# Designing a minibinder against an XdhC family protein

The target is an XdhC family protein from a Chloroflexota bacterium, possibly a single domain of it.

Target sequence: MNATSIYNEIQSSLKKGERIAIATVVKTVGAAPCGVGTKMVVRADGTTYGSFSGPNIDGRVAHEALQAIQEGRTYVTHFHMDADQGEAVGSCGATLEVFIEILRPEPRLILARPPPG

Starting binder sequence: GIKDLSVNLYELPSEEKGKIYLIFSILFEDEKTGKYYFITKLLELDEKTKLSEKEYYDIAEEIAEKFLSQ

Backbone model:
């Protein structure tokens, strides 16, 4: 993953006043198609930058990240890769834990606490 | 060295009882190369952990330095 390229894409979107989602793989279980630290930028118009290198995973992540943009919520979620749902054979049974973070045009230090439970 | 460090810090529930996720989203410049990075690190800590704001920034700086050392 090229951390400098992600930085440039984020800055470009924020300068336009756009709210964006950043999806980051923070843990993997099984033979995942990408490593921890891999990122995707998802914009409100549905366009993306970056890839988790799965045949369907990128679309599933983008879909959930778009919902996160609308809700303004930052959270961790899971994506399970299952070959019987059309996923790539090499990634069958893998699980990605993905951190979905919403960034605003003026980012700053934030302590985000979701409700208990 | 690390320059212009900016940190977004999140505390989220962990799946393990008694634990929290502490997530660092870190923007910084590598002073030696002039390149900018955006990286993310998840730590799982005891939910009773109390750290000062300075300690959080010190951890973030260490994470960035380790990333640069590969």
């Amino acid at each position: 993953m090229n951390a400098t390229s992600i930085y440039n894409e984020i800055q470009s979107s924020l300068k336009k006043g756009e709210r964006i989602a950043i999806a980051t793989v923070v843990k993997t279980v099984g033979a995942a198609p990408c490593g921890v630290g891999t990122k995707m930028v998802v914009r409100a118009d549905g366009t993306t930058y970056g890839s988790f290198s799965g045949p369907n995973i990128d679309g599933r992540v983008a879909h959930e990240a778009l919902q996160a943009i609308q809700e303004g919520r930052t959270y961790v979620t899971h994506f399970h890769m299952d070959a019987d749902q059309g996923e790539a054979v090499g990634s069958c049974g893998a699980t990605l834990e993905v951190f979905i973070e919403i960034l605003r045009p003026e980012p700053r230090l934030i302590l985000a606490r979701p409700p208990p439970g | 060295g690390i320059k212009d460090l900016s940190v977004n810090l999140y505390e989220l529930p962990s799946e393990e009882k008694g634990k929290i996720y502490l997530i660092f989203s870190i923007l910084f410049e590598d002073e030696k190369t002039g390149k900018y990075y955006f990286i993310t690190k998840l730590l799982e800590l005891d939910e009773k952990t109390k750290l000062s704001e300075k300690e959080y920034y010190d951890i973030a700086e260490e994470i960035a330095e380790k990333f640069l050392s590969q």

All structures and binding outcomes here were computed from predicted complexes, not measured.

## Tyr10→Met

The first mutant carried Tyr10→Met in the binder's first strand, and it ranked far worse than the starting design. The tyrosine had rested against target Thr74, Phe99 and Glu101 and hydrogen-bonded to the glutamate. Methionine has neither the ring nor the hydroxyl, which may explain why no reliable complex was predicted. The starting design remained the baseline.

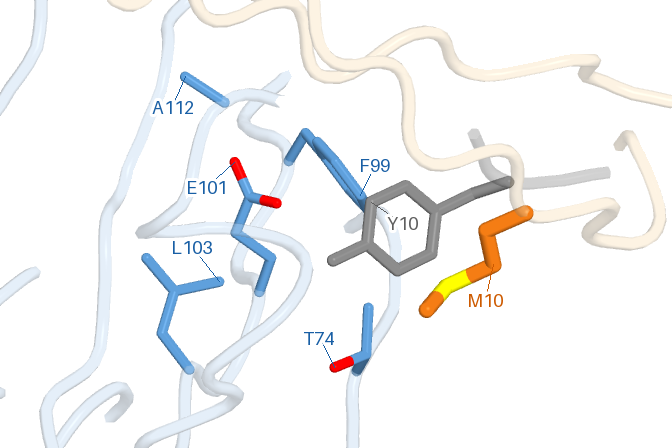
Binder Tyr10→Met, with the old side chain in gray, the new one in orange, and target residues including Thr74, Phe99 and Glu101 in blue. Throughout, dashed lines are the polar contacts of just the one model drawn; the description keeps to bonds found in a majority of the models.

## Tyr36→His

With Tyr36→His in the binder's third strand, computed binding went up. Both rings lay against Tyr7 on a target helix, so the contacts did not explain the gain, though the smaller ring may have fitted more comfortably. This mutant became the baseline.

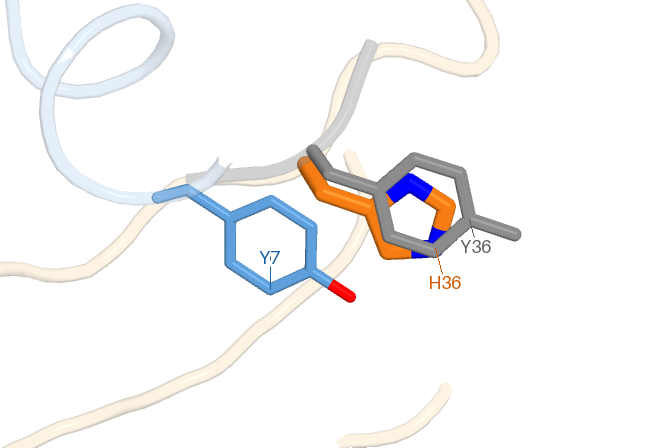
Tyr36→His beside target Tyr7.

## Leu9→Glu

Leu9→Glu, in the first strand, ranked far worse and was discarded. The leucine had made no consistent contact with the target, yet the mutant could not be placed with confidence. Perhaps a charge there disturbed the binder's own packing and the strand that presents its Tyr10.

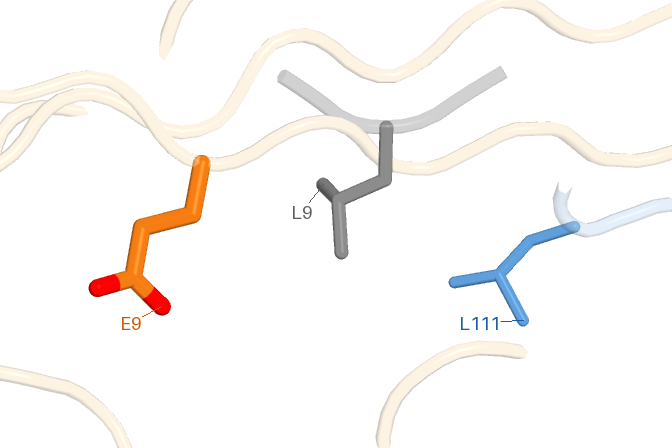
Leu9→Glu laid onto the baseline's pose, near target Leu111.

## Glu15→Arg

Computed binding rose with Glu15→Arg, in a binder loop. The glutamate had touched and hydrogen-bonded to target His78, but in the starting design it also sat close to the like charge of target Glu97. Arginine lay against Glu97 and formed a salt bridge with it. Trading repulsion for attraction probably outweighed the lost hydrogen bond, and the substitution was kept.

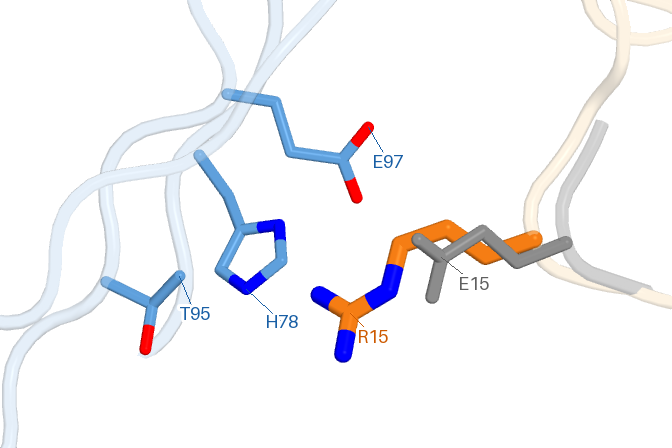
Glu15→Arg with target His78, Thr95 and Glu97.

## Thr40→Val and Tyr56→Lys

This mutant paired Thr40→Val in the third strand with Tyr56→Lys in the binder's helix, and it ranked better. Valine gave up threonine's hydrogen bond to target Lys39 but packed against that residue as well as Thr24 and Phe99. It has threonine's shape with a methyl in place of the hydroxyl, which plausibly suited this largely nonpolar spot.

Tyr56 had only grazed target Leu111, and the lysine found no regular partner. Elsewhere, binder Val7, Lys54 and Tyr57 gained contacts with Leu111, Pro114 and Ala112, respectively, in the target's tail. Neither substitution could be credited alone, and both entered the baseline.

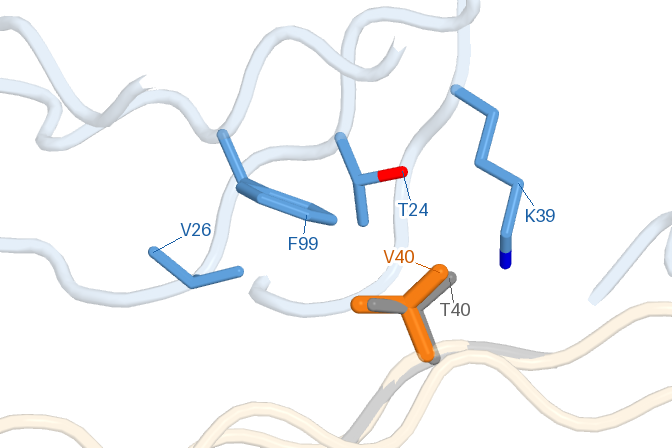
Thr40→Val among target Thr24, Val26, Lys39 and Phe99.

## Ser6→Lys, Leu27→Met and Ser69→Ala

Together, Ser6→Lys, Leu27→Met and Ser69→Ala raised computed binding. In the second strand, Met27 kept leucine's contact with target Tyr7 and also reached Ile10, as a longer, flexible nonpolar chain can. Position 6, in the first strand, swapped a glancing touch on target Ile110 for one on Leu109, while position 69 in the helix had no steady contact before or after. Methionine offered the most visible explanation, but it was not tested alone. All three were carried forward.

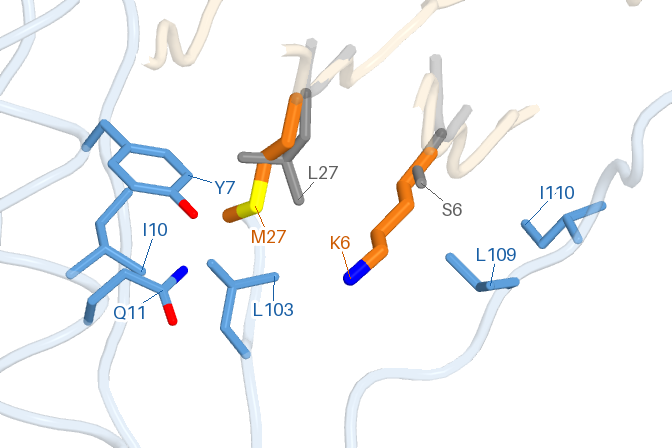
Leu27→Met and Ser6→Lys, with target residues including Tyr7, Ile10, Leu109 and Ile110.

## Val40→Lys

Val40→Lys sent computed binding sharply down, and the model no longer settled on a convincing complex. Valine had nestled among target Thr24, Lys39 and Phe99. A long, positively charged chain probably fitted poorly in that space, especially beside the target's own lysine. The baseline kept its valine.

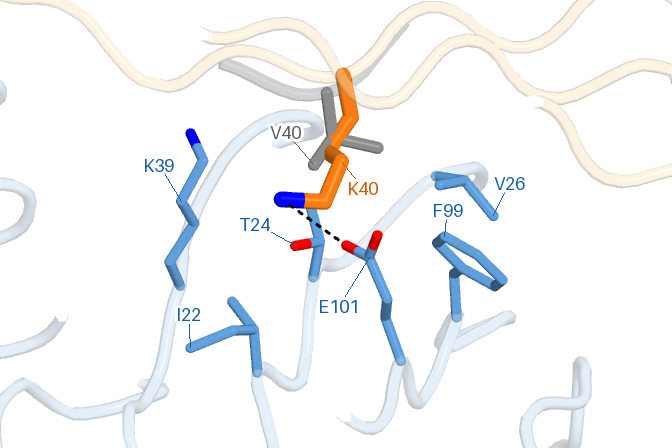
Val40→Lys, with target residues including Thr24, Lys39 and Phe99.

## Val40→Ala

The Val40→Ala mutant ranked far worse than the baseline and was dropped. Alanine still touched target Thr24 and Phe99 but no longer reached Lys39. Binder Phe38 gained a contact with target Leu103 while losing its packing on Ile6 and its backbone hydrogen bond to Ala3, and binder Met27 lost target Ile10. Underfilling this one site seemed to unsettle the neighboring interface.

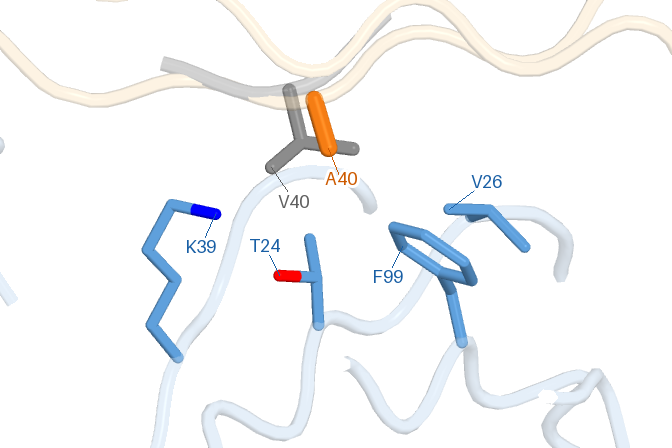
Val40→Ala among target Thr24, Val26, Lys39 and Phe99.

## Ile23→Leu, Glu53→Tyr and Tyr57→Asp

Combining Ile23→Leu, Glu53→Tyr and Tyr57→Asp left computed binding about level, so the baseline stood. In the second strand, leucine preserved isoleucine's contact with target Phe99. In the helix, position 53 lost its light touch on target Ile110 and Leu111, and Asp57 kept none of tyrosine's packing on Ala112, Arg113 and Pro114 or its hydrogen bond to Arg113.

Binder Val7, Lys54 and Glu61 also let go of the target's tail. Losing so much at so little cost suggested that the tail contributed little, although offsetting effects could not be excluded.

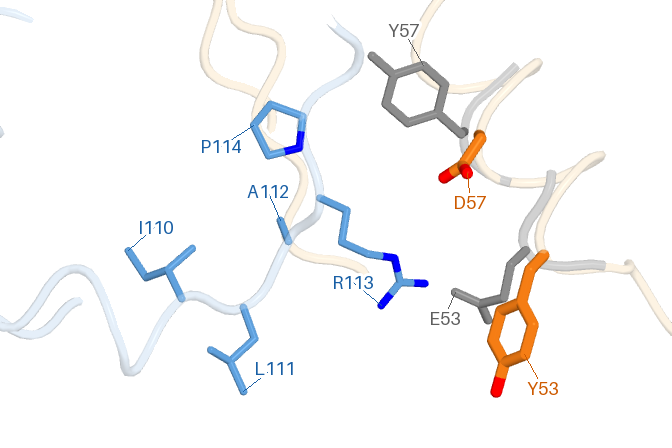
Tyr57→Asp and Glu53→Tyr beside the target's tail, from Ile110 to Pro114.

## Phe38→Trp, Val40→Tyr and Phe67→Tyr

Computed binding fell steeply with Phe38→Trp, Val40→Tyr and Phe67→Tyr, and the mutant was set aside without a trustworthy pose. In the third strand, Phe38 had been surrounded by target Ile6, Tyr7, Ile10, Ile22 and Lys39, with Val40 filling the adjoining space. Phe67, in the helix, had touched target Ala3. Larger rings at 38 and 40 likely crowded the interface, but the blame could not be assigned to one substitution.

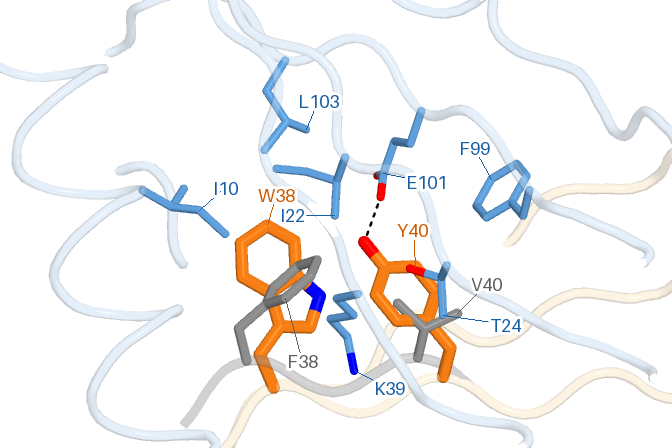
Phe38→Trp and Val40→Tyr, with target residues including Ile10, Ile22, Thr24, Lys39 and Phe99.

## Glu53→Ala, Lys56→Arg and Glu61→Gln

A mutant with Glu53→Ala, Lys56→Arg and Glu61→Gln, all in the helix, ranked about the same and was not adopted. Position 53 went from brushing target Ile110 and Leu111 to brushing Pro114. Arg56 lacked the contact with Leu111 that lysine made in the baseline, and neutral Gln61 gave up the salt bridge to Arg113. Again, contacts with the target's tail appeared dispensable.

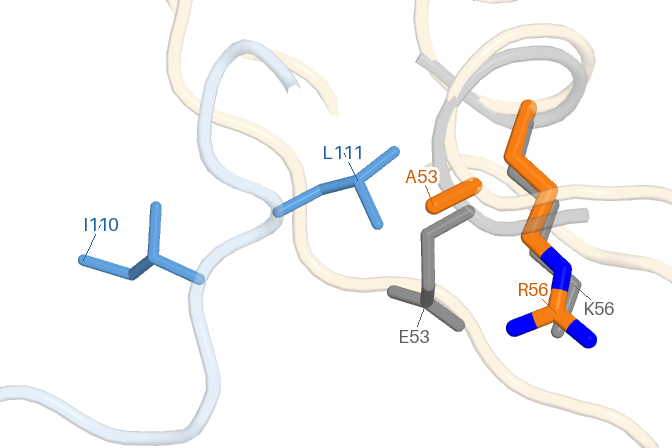
Lys56→Arg and Glu53→Ala near target Ile110 and Leu111.

## Ile23→Gly, Met27→Ser and Glu61→Gln

With Ile23→Gly, Met27→Ser and Glu61→Gln, the design ranked far worse, and the baseline was retained. Glycine lost the contact with target Phe99, serine kept Tyr7 but fell short of Ile10, and glutamine again gave up Arg113. Binder Leu42 picked up Phe99, but Leu12 lost target Tyr75, Arg15 lost its packing on Glu97, and Glu44 lost its salt bridge to Lys27.

Since Glu61→Gln had been tolerated in the previous mutant, the second-strand substitutions were the likelier cause. Both removed nonpolar bulk, and glycine also tends to destabilize strands.

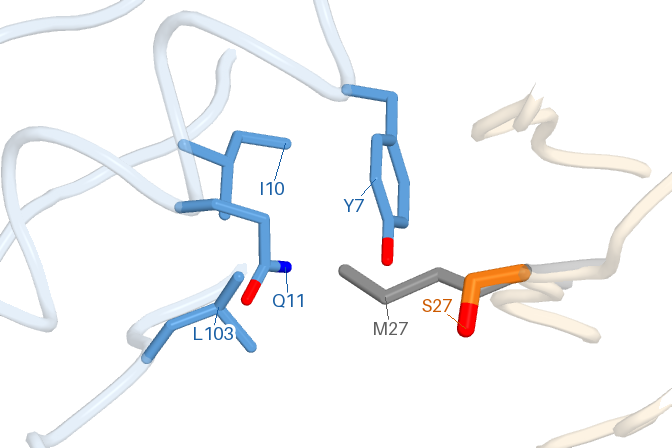
Met27→Ser with target Tyr7, Ile10, Gln11 and Leu103.

## Tyr10→Ser, Ser25→Tyr and Tyr57→Gln

Tyr10→Ser, Ser25→Tyr and Tyr57→Gln together brought a large drop in computed binding and no dependable pose, so none was kept. Binder Tyr10 and Ser25, on the first and second strands, had both hydrogen-bonded to target Glu101. This mutant removed the ring from one position and put a bulky one at the other. Tyr57 had held the target's tail, but its earlier replacement cost little, pointing suspicion toward the strands.

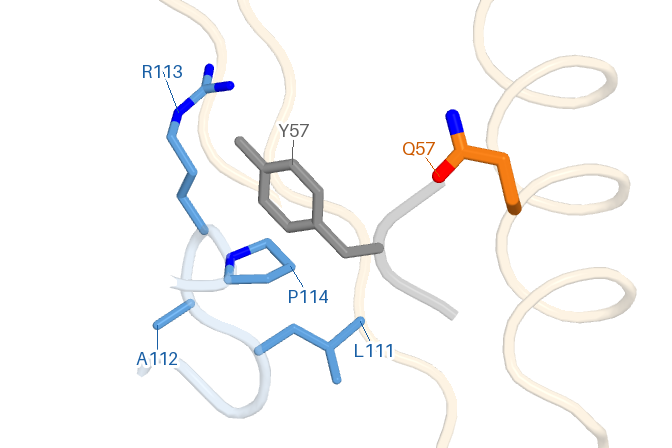
Tyr57→Gln laid onto the baseline's pose, beside target Leu111, Ala112, Arg113 and Pro114.

## Glu53→Asp

Glu53→Asp made no real difference to the ranking. The shorter acid rested on target Leu111, whereas glutamate had only skimmed Ile110 and Leu111. The charge was conserved at an apparently tolerant helix position, and the baseline kept Glu53.

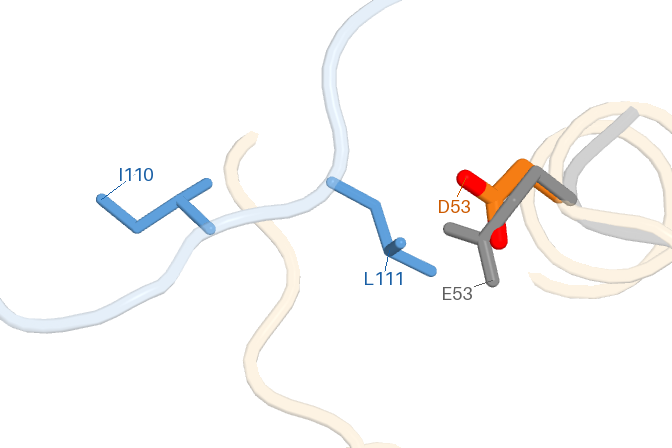
Glu53→Asp near target Ile110 and Leu111.

## Glu62→Lys

Computed binding held steady with Glu62→Lys. Neither side chain at this helix position made lasting contact with the target, which probably explains why reversing the charge mattered so little. The substitution was not carried forward.

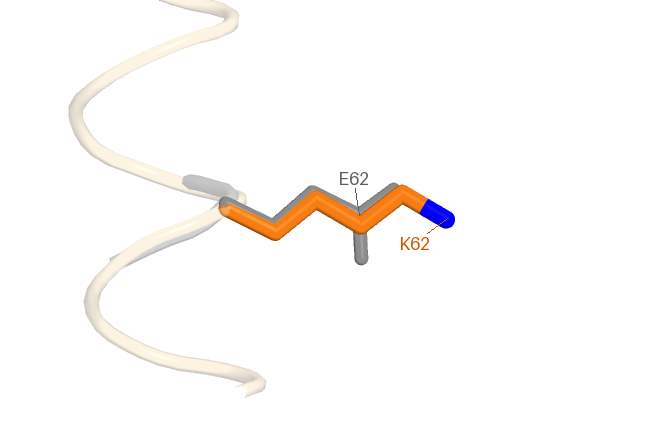
Glu62→Lys, with no target residue close enough to be drawn.

## Leu42→Ala

Leu42→Ala, in the third strand, ranked better and became the baseline. Alanine still touched target Val26, as leucine had. In addition, binder Tyr21 now reached Val26, and binder Leu12 reached target Val76. The smaller side chain may have let its neighbors settle closer to the target's strands.

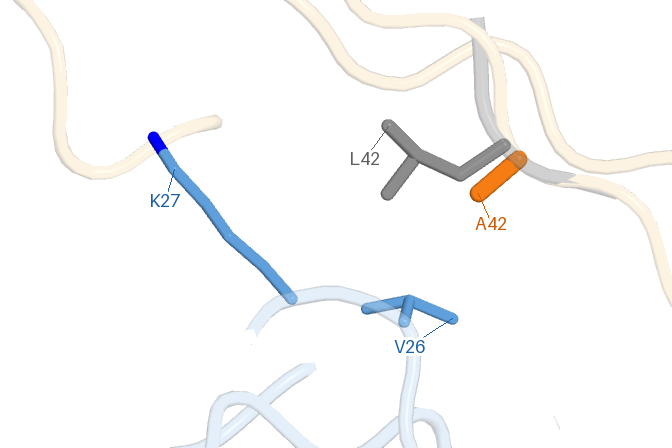
Leu42→Ala beside target Val26 and Lys27.

## Tyr21→Phe, Ile23→Glu and Lys56→Arg

The mutant carrying Tyr21→Phe, Ile23→Glu and Lys56→Arg ranked far worse, gave no credible complex and was discarded. Tyr21, in the second strand, had lain against target Val26 and Val76 and hydrogen-bonded to Glu97, a bond phenylalanine cannot make. Glu23 put a negative charge where isoleucine had met target Phe99, on a face that already carries acidic residues. Lys56 had scarcely touched target Leu111, and arginine had been tolerated there before, so the strand substitutions were the main suspects.

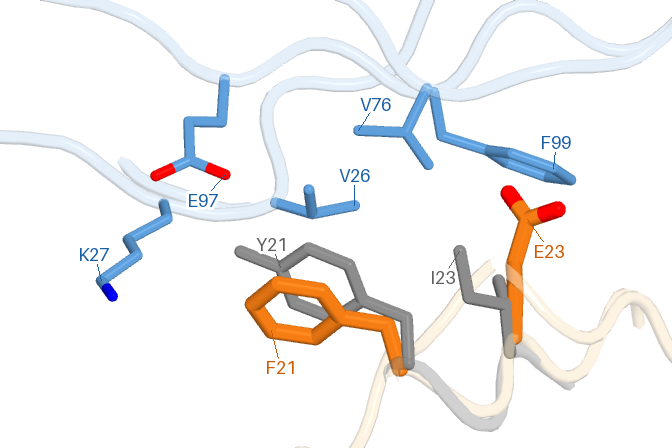
Ile23→Glu and Tyr21→Phe laid onto the baseline's pose, with target Val26, Lys27, Val76, Glu97 and Phe99.

## The final design

The best design overall was the Leu42→Ala mutant, which also carried Ser6→Lys, Glu15→Arg, Leu27→Met, Tyr36→His, Thr40→Val, Tyr56→Lys and Ser69→Ala. It ranked far better than the starting design, and its interface was predicted with confidence.

Final binder sequence: GIKDLKVNLYELPSREKGKIYLIFSIMFEDEKTGKHYFIVKALELDEKTKLSEKEKYDIAEEIAEKFLAQ

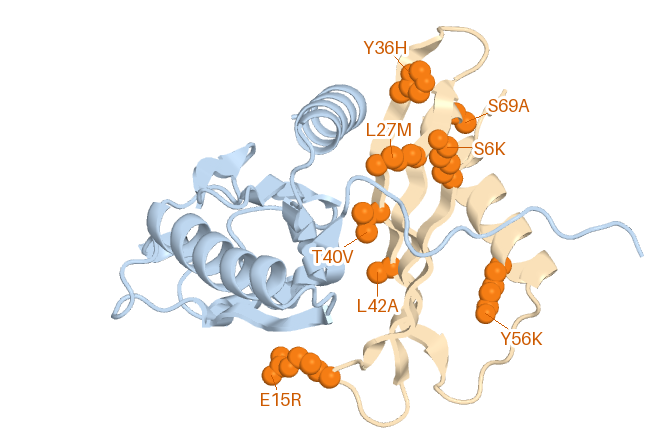
The final complex, with the target in pale blue, the binder in pale orange, and side chains that differ from the start as orange spheres.

## What this target wants from a binder

The predictions favored an interface carried by the binder's strands. Target Phe99 was covered by binder Tyr10, Leu12, Ile23 and Val40. Position 40 did best with a compact, branched side chain, while position 23 appeared to accept either isoleucine or leucine. Against the target helix bearing Tyr7 and Ile10, the favored set was Phe38, a flexible nonpolar Met27 and the small ring of His36. At position 42, beside target Val26, alanine was preferred to leucine.

The favored polar groups complemented the target's charges: hydroxyls on binder Tyr10 and Ser25 for target Glu101, Tyr21 and a positive Arg15 near Glu97, and the acids Glu16 and Glu44 for Lys27. Several of these were never tested individually, so their separate contributions remain uncertain.

The predictions argued against replacing binder Tyr10, placing an acid at position 9, or putting lysine or alanine at position 40. With less certainty, since the substitutions came in groups, they also disfavored bulkier rings at 25, 38 and 40, glycine or glutamate at 23, and serine at 27. The binder's helix was more forgiving, and its contacts with the target's tail appeared to matter far less than a close fit along the strands.